# Mutating an antibody against a Lachnospiraceae protein

The starting design is an antibody Fv modelled against a nucleotidyltransferase domain-containing protein from Lachnospiraceae.

Target, possibly a single domain: MTSDEYFDAVKALLKQYDVKRAVLFGSRAKGTATPHSDFDIAVSGVEDIDGLRDAIYDIPSLFSTDIVDLDRPLSQNLREDIEQYGIQI

Starting design: VH: EVQLVESGGGVVQPGGSLRLSCAASGFDFEYFPMSWIRQAPGKGLEWVSGISHDGTTTYYRDSVKGRFTISRDNSRKTLYLQMNSLRAEDTAVYYCARGHKRRGLRARLDYWGQGTTVTVSS VL: DIVMTQTPLSLPVTPGEPASISCRSNQDLLDDDGNYLLEWYLQKPGQSPRLLIYKADYLYSGVPDRFSGSGAGTDFTLRISRVEAEDVGVYYCMQSLEGPPTFGQGTKVDIK

Folding the sequences together gives this model.
């Protein structure tokens, strides 16, 4: 599975879980990612965020995605990364 | 749904051998690096050994290198630790733990088994 | 090996009050992606360890948001905003950046 195919699968799950807003951040948004870097996605408006995390982690791939909840308090570092480099998806 | 179940612990004399097993279920085992962590009675946690998702790369703490061998069988969803030349200081509860999906072993440990006890005594 | 030092080693707490645990490494824990590879685990009495925080400040799935992580470089903190009785146990930090992963000594959190 390529990184693009993996990311398409993640986006399909975001839609399935009715995510209201999704923002790609971290190394893939900054353009500093390696071919095997994780995806970092901040989300809001999702009722079952832990179910979303589990479904993404169950994708049969070596790629992985870290989900951050925008509806909860964030560390300064995470807020700044999302604000400066985040890409709406 | 993710489960890790260790077995194979017991009581052995110094110089003896044991083989630990960790049966995995509820996830696609072949995508995950795995680790063994131990905890001596009344002590903290100590990482022992790790193995990449495909078994091609193994890592050991210095005090067990040459004595312990980590392996995995992805078709059986099982992780192993062969322990030879056991010493009293190896007495501990041994946990298997699932690492984060990645090519290397730079991984947080997000699921842990219940542990199996190894006692090395004369 | 990277040495991880926790303070305090014993932390008596009162339910409803905040608590903090410090973890210090002898090397910078920054990786190639700009993440600090520092994790926090809780081992409740009689149980296996459970992941709480990873990458210094990411909350793991299913962990209550009264837990938070912060820090950079070599200095990291776990904070519990309002301690509950179920939070008792031993807290460990772990680095996963280099060499063998290494844990701090543990901080035993108990109700006063």
């Amino acid at each position: 599975m390529t990184s693009d195919e993996y990311f398409d699968a993640v986006k399909a799950l975001l839609k399935q879980y009715d995510v209201k807003r999704a923002v790609l951040f971290g190394s893939r948004a900054k353009g500093t990612a390696t071919p095997h870097s994780d995806f970092d996605i901040a989300v809001s408006g999702v009722e079952d965020i832990d179910g979303l995390r589990d479904a993404i982690y169950d994708i049969p791939s070596l790629f992985s995605t870290d989900i951050v909840d925008l509806d909860r308090p964030l560390s300064q570092n995470l807020r700044e990364d999302i604000e400066q480099y985040g890409i709406q998806i | 749904e993710v489960q890790l179940v260790e077995s194979g612990g017991g009581v052995v004399q110094p110089g003896g051998s044991l083989r630990l097993s960790c049966a995995a279920s509820g996830f696609d085992f072949e995508y995950f690096p795995m680790s063994w962590i131990r905890q001596a009675p009344g002590k903290g946690l100590e990482w022992v050994s790790g193995i990449s998702h495909d078994g091609t790369t193994t890592y050991y703490r210095d005090s067990v290198k040459g004595r312990f061998t980590i392996s995995r069988d992805n078709s059986r969803k099982t992780l192993y630790l062969q322990m030879n030349s056991l010493r009293a200081e190896d007495t501990a509860v041994y946990y298997c733990a699932r690492g984060h999906k990645r090519r290397g072993l730079r991984a947080r440990l997000d699921y842990w088994g219940q542990g199996t006890t190894v006692t090395v005594s004369s | 090996d990277i040495v991880m030092t926790q303070t305090p080693l014993s932390l008596p707490v009162t339910p409803g009050e905040p608590a903090s645990i410090s973890c210090r490494s002898n090397q910078d824990l920054l990786d190639d992606d700009g993440n600090y590879l520092l994790e926090w685990y809780l081992q409740k009495p009689g149980q296996s360890p459970r992941l709480l925080i990873y990458k210094a400040d990411y909350l793991y799935s299913g962990v209550p948001d009264r837990f938070s992580g912060s820090g950079a470089g070599t200095d990291f903190t776990l904070r519990i905003s309002r301690v509950e009785a179920e939070d008792v146990g031993v807290y460990y930090c772990m680095q996963s950046l280099e060499g063998p992963p290494t844990f701090g000594q543990g901080t035993k959190v108990d109700i006063k």

Binder residues carry H: (heavy) or L: (light), target residues have no prefix, and numbering is sequential along each chain. All structures and outcomes are model predictions, so experiments might disagree.

CDR-H3 and CDR-L2 meet an acidic patch formed by Asp38, Asp40 and Asp66. The heavy chain also covers the stretch from Tyr57 to Leu62, while L:Tyr58 rests against Phe25, Val68 and Leu78. Each mutant is compared with its parent, the best design so far.

## 1. H:R108L and L:D57T

Problem: H:Arg108 forms a salt bridge with Asp66, and L:Asp57 hydrogen-bonds to Ser75 and touches Leu78. Is this mutant a predicted downgrade?

Solution: Yes, a large one. Neither replacement holds a contact, and H:His100 loses its bonds to Asp38 and Tyr57. Either mutation could be responsible.

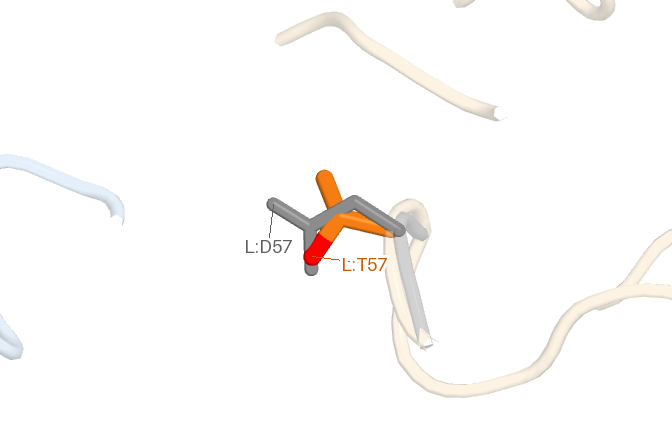
L:D57T, with the old binder overlaid on the new pose: old side chain gray, new orange, and no target residue (otherwise blue) near enough to draw. Dashes in these pictures mark polar contacts in a single prediction; some don't hold up in repeat predictions, and the text doesn't count them.

## 2. H:R108A and L:L59Q

Problem: H:Arg108 pairs with Asp66, while L:Leu59 has no stable contact. Can we order this mutant without expecting weaker binding?

Solution: Yes, predicted binding holds steady, and the parent stays. The salt bridge disappears, but L:Gln59 hydrogen-bonds to Arg72, possibly compensating.

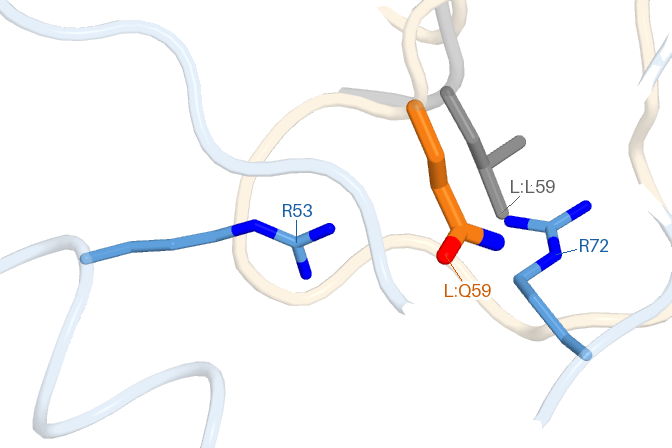
L:L59Q with Arg53 and Arg72.

## 3. H:H100K and H:R103S

Problem: H:His100 hydrogen-bonds to Asp38 and Tyr57, and H:Arg103 grazes His36. Do these mutations affect modelled binding?

Solution: They don't appear to, and neither is kept. H:Ser103 makes no lasting contact. H:Lys100 forms a salt bridge with Asp38, perhaps balancing its lost hold on Tyr57.

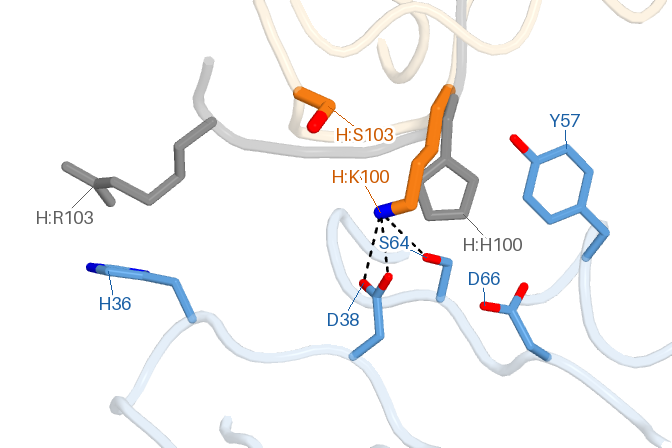
H:H100K and H:R103S with His36, Asp38 and Tyr57.

## 4. H:Y31Q and L:D33N

Problem: H:Tyr31 lies against Pro60, Ser61 and Leu62. L:Asp33 touches Ser27 and hydrogen-bonds to Ser37. Is this mutant predicted to bind worse than the parent?

Solution: Yes, far worse. Its pose is too uncertain for contacts to explain why, though losing the ring or the charge may matter.

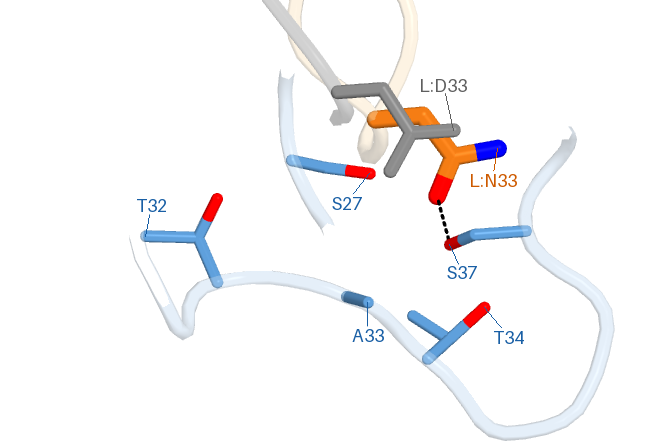
L:D33N with Ser27 and Ser37.

## 5. L:D33Y and L:S61G

Problem: L:Asp33 hydrogen-bonds to Ser37, and L:Ser61 to Asp50. Would these mutations be a step backward?

Solution: Yes, predicted binding worsens sharply, and no reliable pose emerges. Tyrosine is much bulkier and glycine lacks serine's hydroxyl, but the cause remains open.

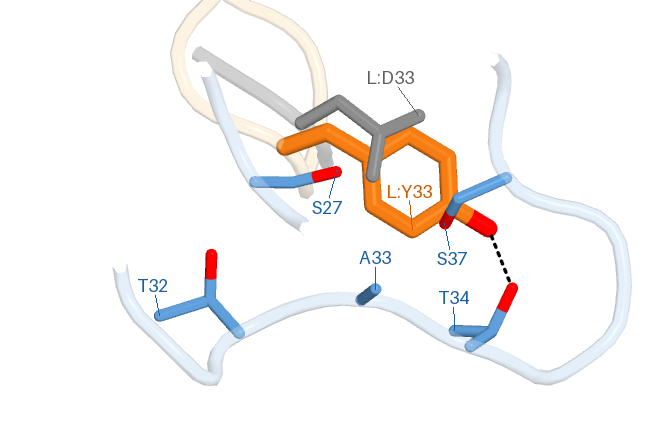
L:D33Y with Ser27 and Ser37.

## 6. H:R103S and H:R108P

Problem: H:Arg103 brushes His36, and H:Arg108 pairs with Asp66. Should this mutant count as a downgrade?

Solution: Yes, a predicted downgrade. Neither new residue engages the target, and the links from H:His100 to Asp38 and L:Lys55 to Asp40 vanish. Besides removing a charge, proline may distort the loop.

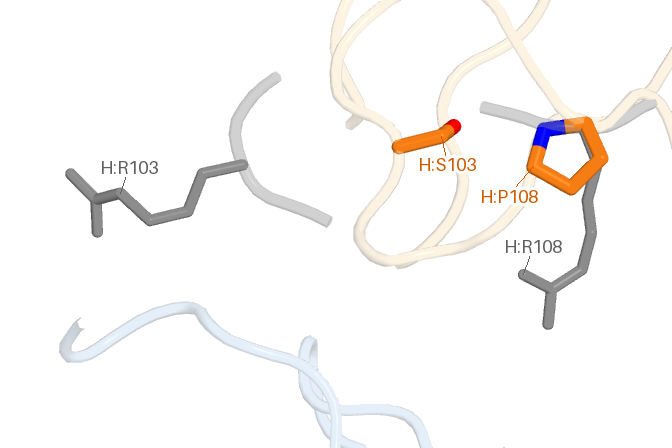
H:R103S and H:R108P, with the old binder overlaid on the new pose and no target residue near enough to draw.

## 7. H:F32Y and H:A107S

Problem: H:Phe32 rests on Tyr57, while H:Ala107 has no regular partner. Can we make these mutations without worrying about binding?

Solution: Yes, binding is expected to hold, and the parent stays. H:Tyr32 still meets Tyr57, suggesting that either ring serves. A new hydrogen bond from H:Asp110 to Tyr57 brings no evident gain.

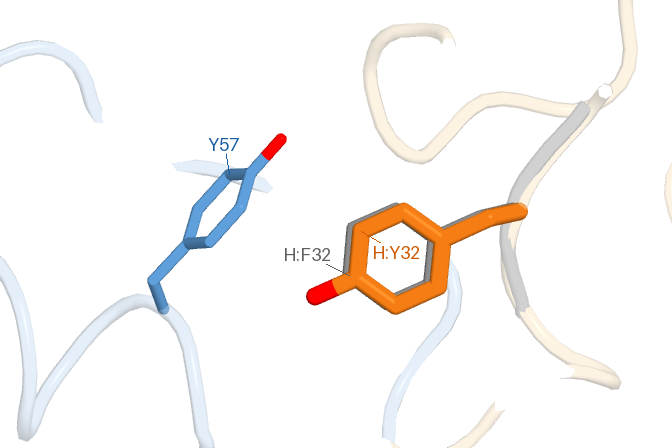
H:F32Y with Tyr57.

## 8. L:D57T and L:S61D

Problem: L:Asp57 hydrogen-bonds to Ser75, and L:Ser61 to Asp50. Does replacing them affect binding?

Solution: It seems to: computed binding weakens greatly. L:Thr57 hardly reaches Ser75, and L:Asp61 gains a salt bridge with Arg53 but sits near the negative Asp50. Lost hydrogen bonds and repulsion may both contribute.

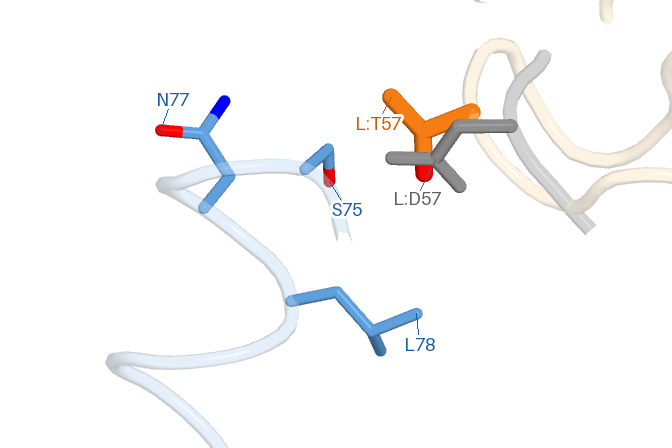
L:D57T with Ser75, Asn77 and Leu78.

## 9. H:R103L and L:D33Q

Problem: H:Arg103 skims His36, while L:Asp33 fits against Ser27 and Ser37. Is the binder worse after these mutations?

Solution: Yes, it is predicted to bind worse. H:Leu103 finds no stable partner, while L:Gln33 hydrogen-bonds to both serines. The contacts leave the drop unexplained, though this site may prefer a short, charged side chain.

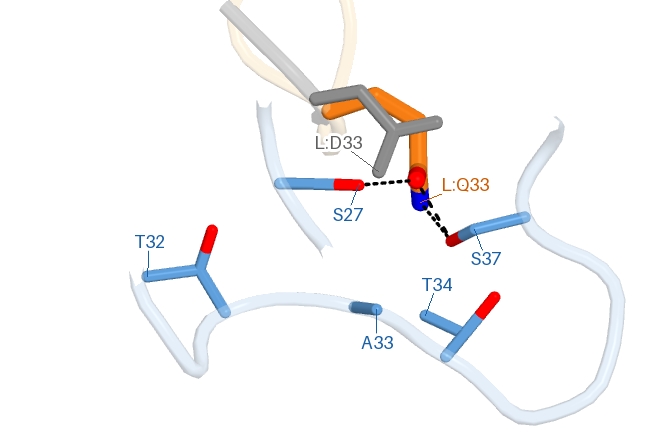
L:D33Q with Ser27 and Ser37.

## 10. H:R102K and H:R103S

Problem: H:Arg102 only grazes Leu62, as H:Arg103 does His36. Would replacing both be a step backward?

Solution: No, a predicted step forward, and this mutant becomes the parent. H:Lys102 settles against His36, while H:Ser103 stays free. Lysine may fit better while keeping a positive charge near the acidic patch, but neither mutation is tested alone.

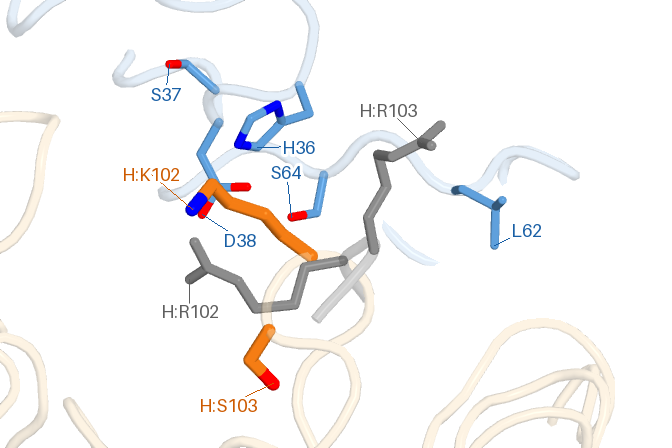
H:R102K and H:R103S with His36, Asp38 and Leu62.

## 11. H:H100K and L:Y58R

Problem: H:His100 bonds to Asp38 and Tyr57. L:Tyr58 contacts Phe25, Asp66, Val68 and Leu78 and hydrogen-bonds to Asp40. Is this mutant a downgrade from the new parent?

Solution: Yes, a computed downgrade, despite salt bridges from H:Lys100 to Asp38 and from L:Arg58 to Asp40 and Asp66. Their lost contacts with Tyr57 and Val68 may outweigh the added charge pairs.

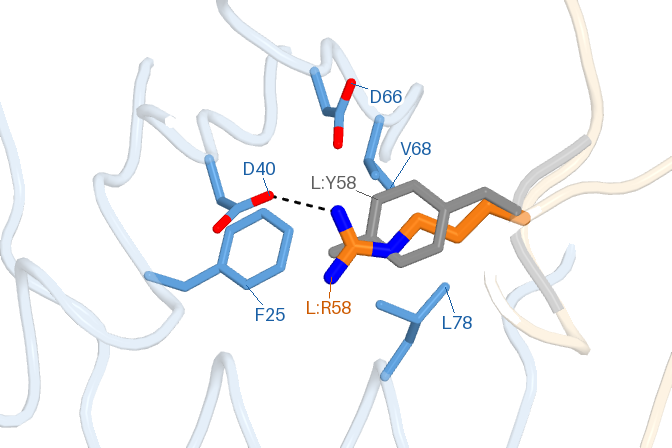
L:Y58R with Phe25, Asp40, Asp66, Val68 and Leu78.

## 12. H:R98K and H:D110Q

Problem: H:Arg98 leans on Tyr57, which H:Asp110 scarcely reaches. Can we order this mutant without expecting a loss?

Solution: No, predicted binding drops. Both new residues hydrogen-bond to Tyr57, but H:His100 loses its bond to that residue and H:Lys101 its packing there. The original arrangement probably suits the ring better.

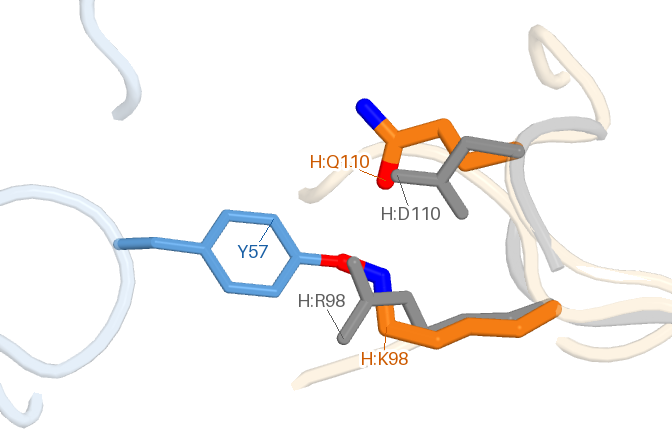
H:R98K and H:D110Q with Tyr57.

## 13. H:H53L and L:D57T

Problem: H:His53 touches Leu62, while L:Asp57 contacts Ser75 and Leu78. Do these mutations change binding?

Solution: Apparently so: modelled binding falls steeply. H:Leu53 keeps the Leu62 contact, but L:Thr57 disengages and H:Tyr31 slips off Ser61 and Leu62. L:D57T recurs in large losses, making it the likelier cause, although it is never isolated.

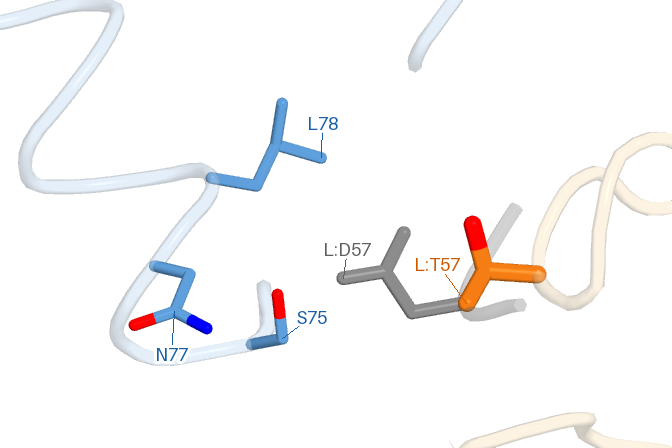
L:D57T with Ser75, Asn77 and Leu78.

## 14. H:R98F and H:R108A

Problem: H:Arg98 lies against Tyr57, and H:Arg108 pairs with Asp66. Does this mutant bind worse than the parent?

Solution: Yes, much worse in the prediction. H:Phe98 still touches Tyr57, but the H:Arg108 salt bridge is gone, along with the bonds from H:His100 to Asp38 and Tyr57. Removing two positive charges plausibly suits this acidic site poorly.

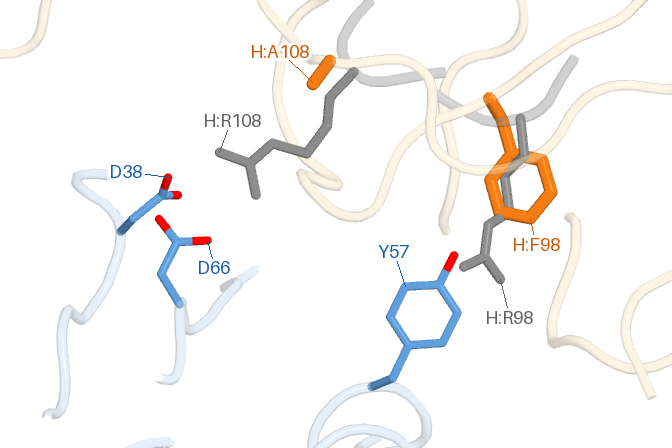
H:R98F and H:R108A with Asp38, Tyr57 and Asp66.

## 15. H:D28N and L:L59Q

Problem: H:Asp28 makes only glancing contact with Asp58, and L:Leu59 with Arg53. Would this pair set the binder back?

Solution: No, predicted binding improves, and this mutant becomes the parent. H:Asn28 hydrogen-bonds to the Asp58 backbone, and L:Gln59 to Arg72. Either amide may help, as may removing a negative charge near Asp58.

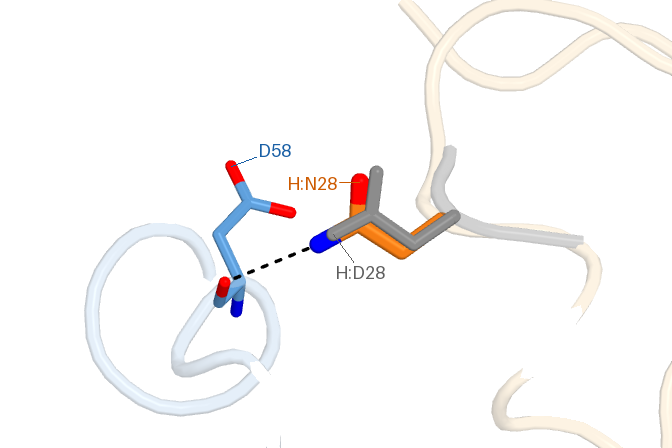
H:D28N with Asp58.

## 16. H:H100K and L:Y58R

Problem: In this parent, H:His100 still bonds to Asp38 and Tyr57, and L:Tyr58 retains its packing and its bond to Asp40. Is the pair a downgrade here?

Solution: Yes, predicted binding again declines. The same salt bridges form, but L:Arg58 misses Val68 and H:Lys100 misses Tyr57. Rings that both pack and hydrogen-bond seem to serve better than extra charge.

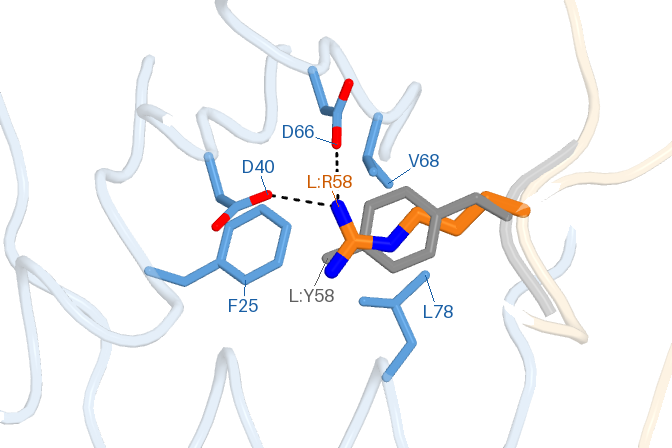
L:Y58R with Phe25, Asp40, Asp66, Val68 and Leu78.

## What this target wants

The best design is mutant 15, which carries H:D28N, H:R102K, H:R103S and L:L59Q. It has a confidently modelled interface and is predicted to bind far better than the start.

Final design: VH: EVQLVESGGGVVQPGGSLRLSCAASGFNFEYFPMSWIRQAPGKGLEWVSGISHDGTTTYYRDSVKGRFTISRDNSRKTLYLQMNSLRAEDTAVYYCARGHKKSGLRARLDYWGQGTTVTVSS VL: DIVMTQTPLSLPVTPGEPASISCRSNQDLLDDDGNYLLEWYLQKPGQSPRLLIYKADYQYSGVPDRFSGSGAGTDFTLRISRVEAEDVGVYYCMQSLEGPPTFGQGTKVDIK

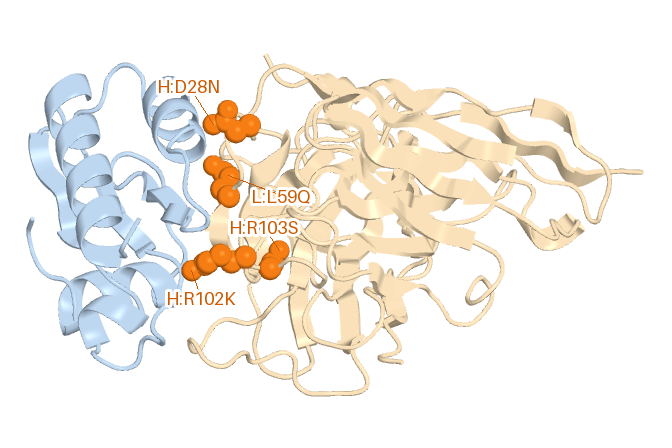
The final complex, with the target pale blue, the binder pale orange and side chains that differ from the start as orange spheres.

Because mutations come in pairs, preferences at single positions are inferences. The predictions favor positive side chains facing Asp38, Asp40 and Asp66, supplied in the final design by H:Lys102, L:Lys55 and H:Arg108. Beside them, they favor polar rings at H:His100 and L:Tyr58. Along the Tyr57 to Leu62 stretch, H:Tyr31, H:Phe32, H:His53 and H:Arg98 provide packing, while H:Lys101 bonds to the backbone.

Around this core, the predictions favor short hydrogen-bonding side chains at L:Asp33, L:Asp57 and L:Ser61, and neutral amides at H:Asn28 and L:Gln59. They argue against replacing those two aspartates, placing an acid beside Asp50, dropping H:Arg108 without compensation, or trading well-packed rings for more salt bridges.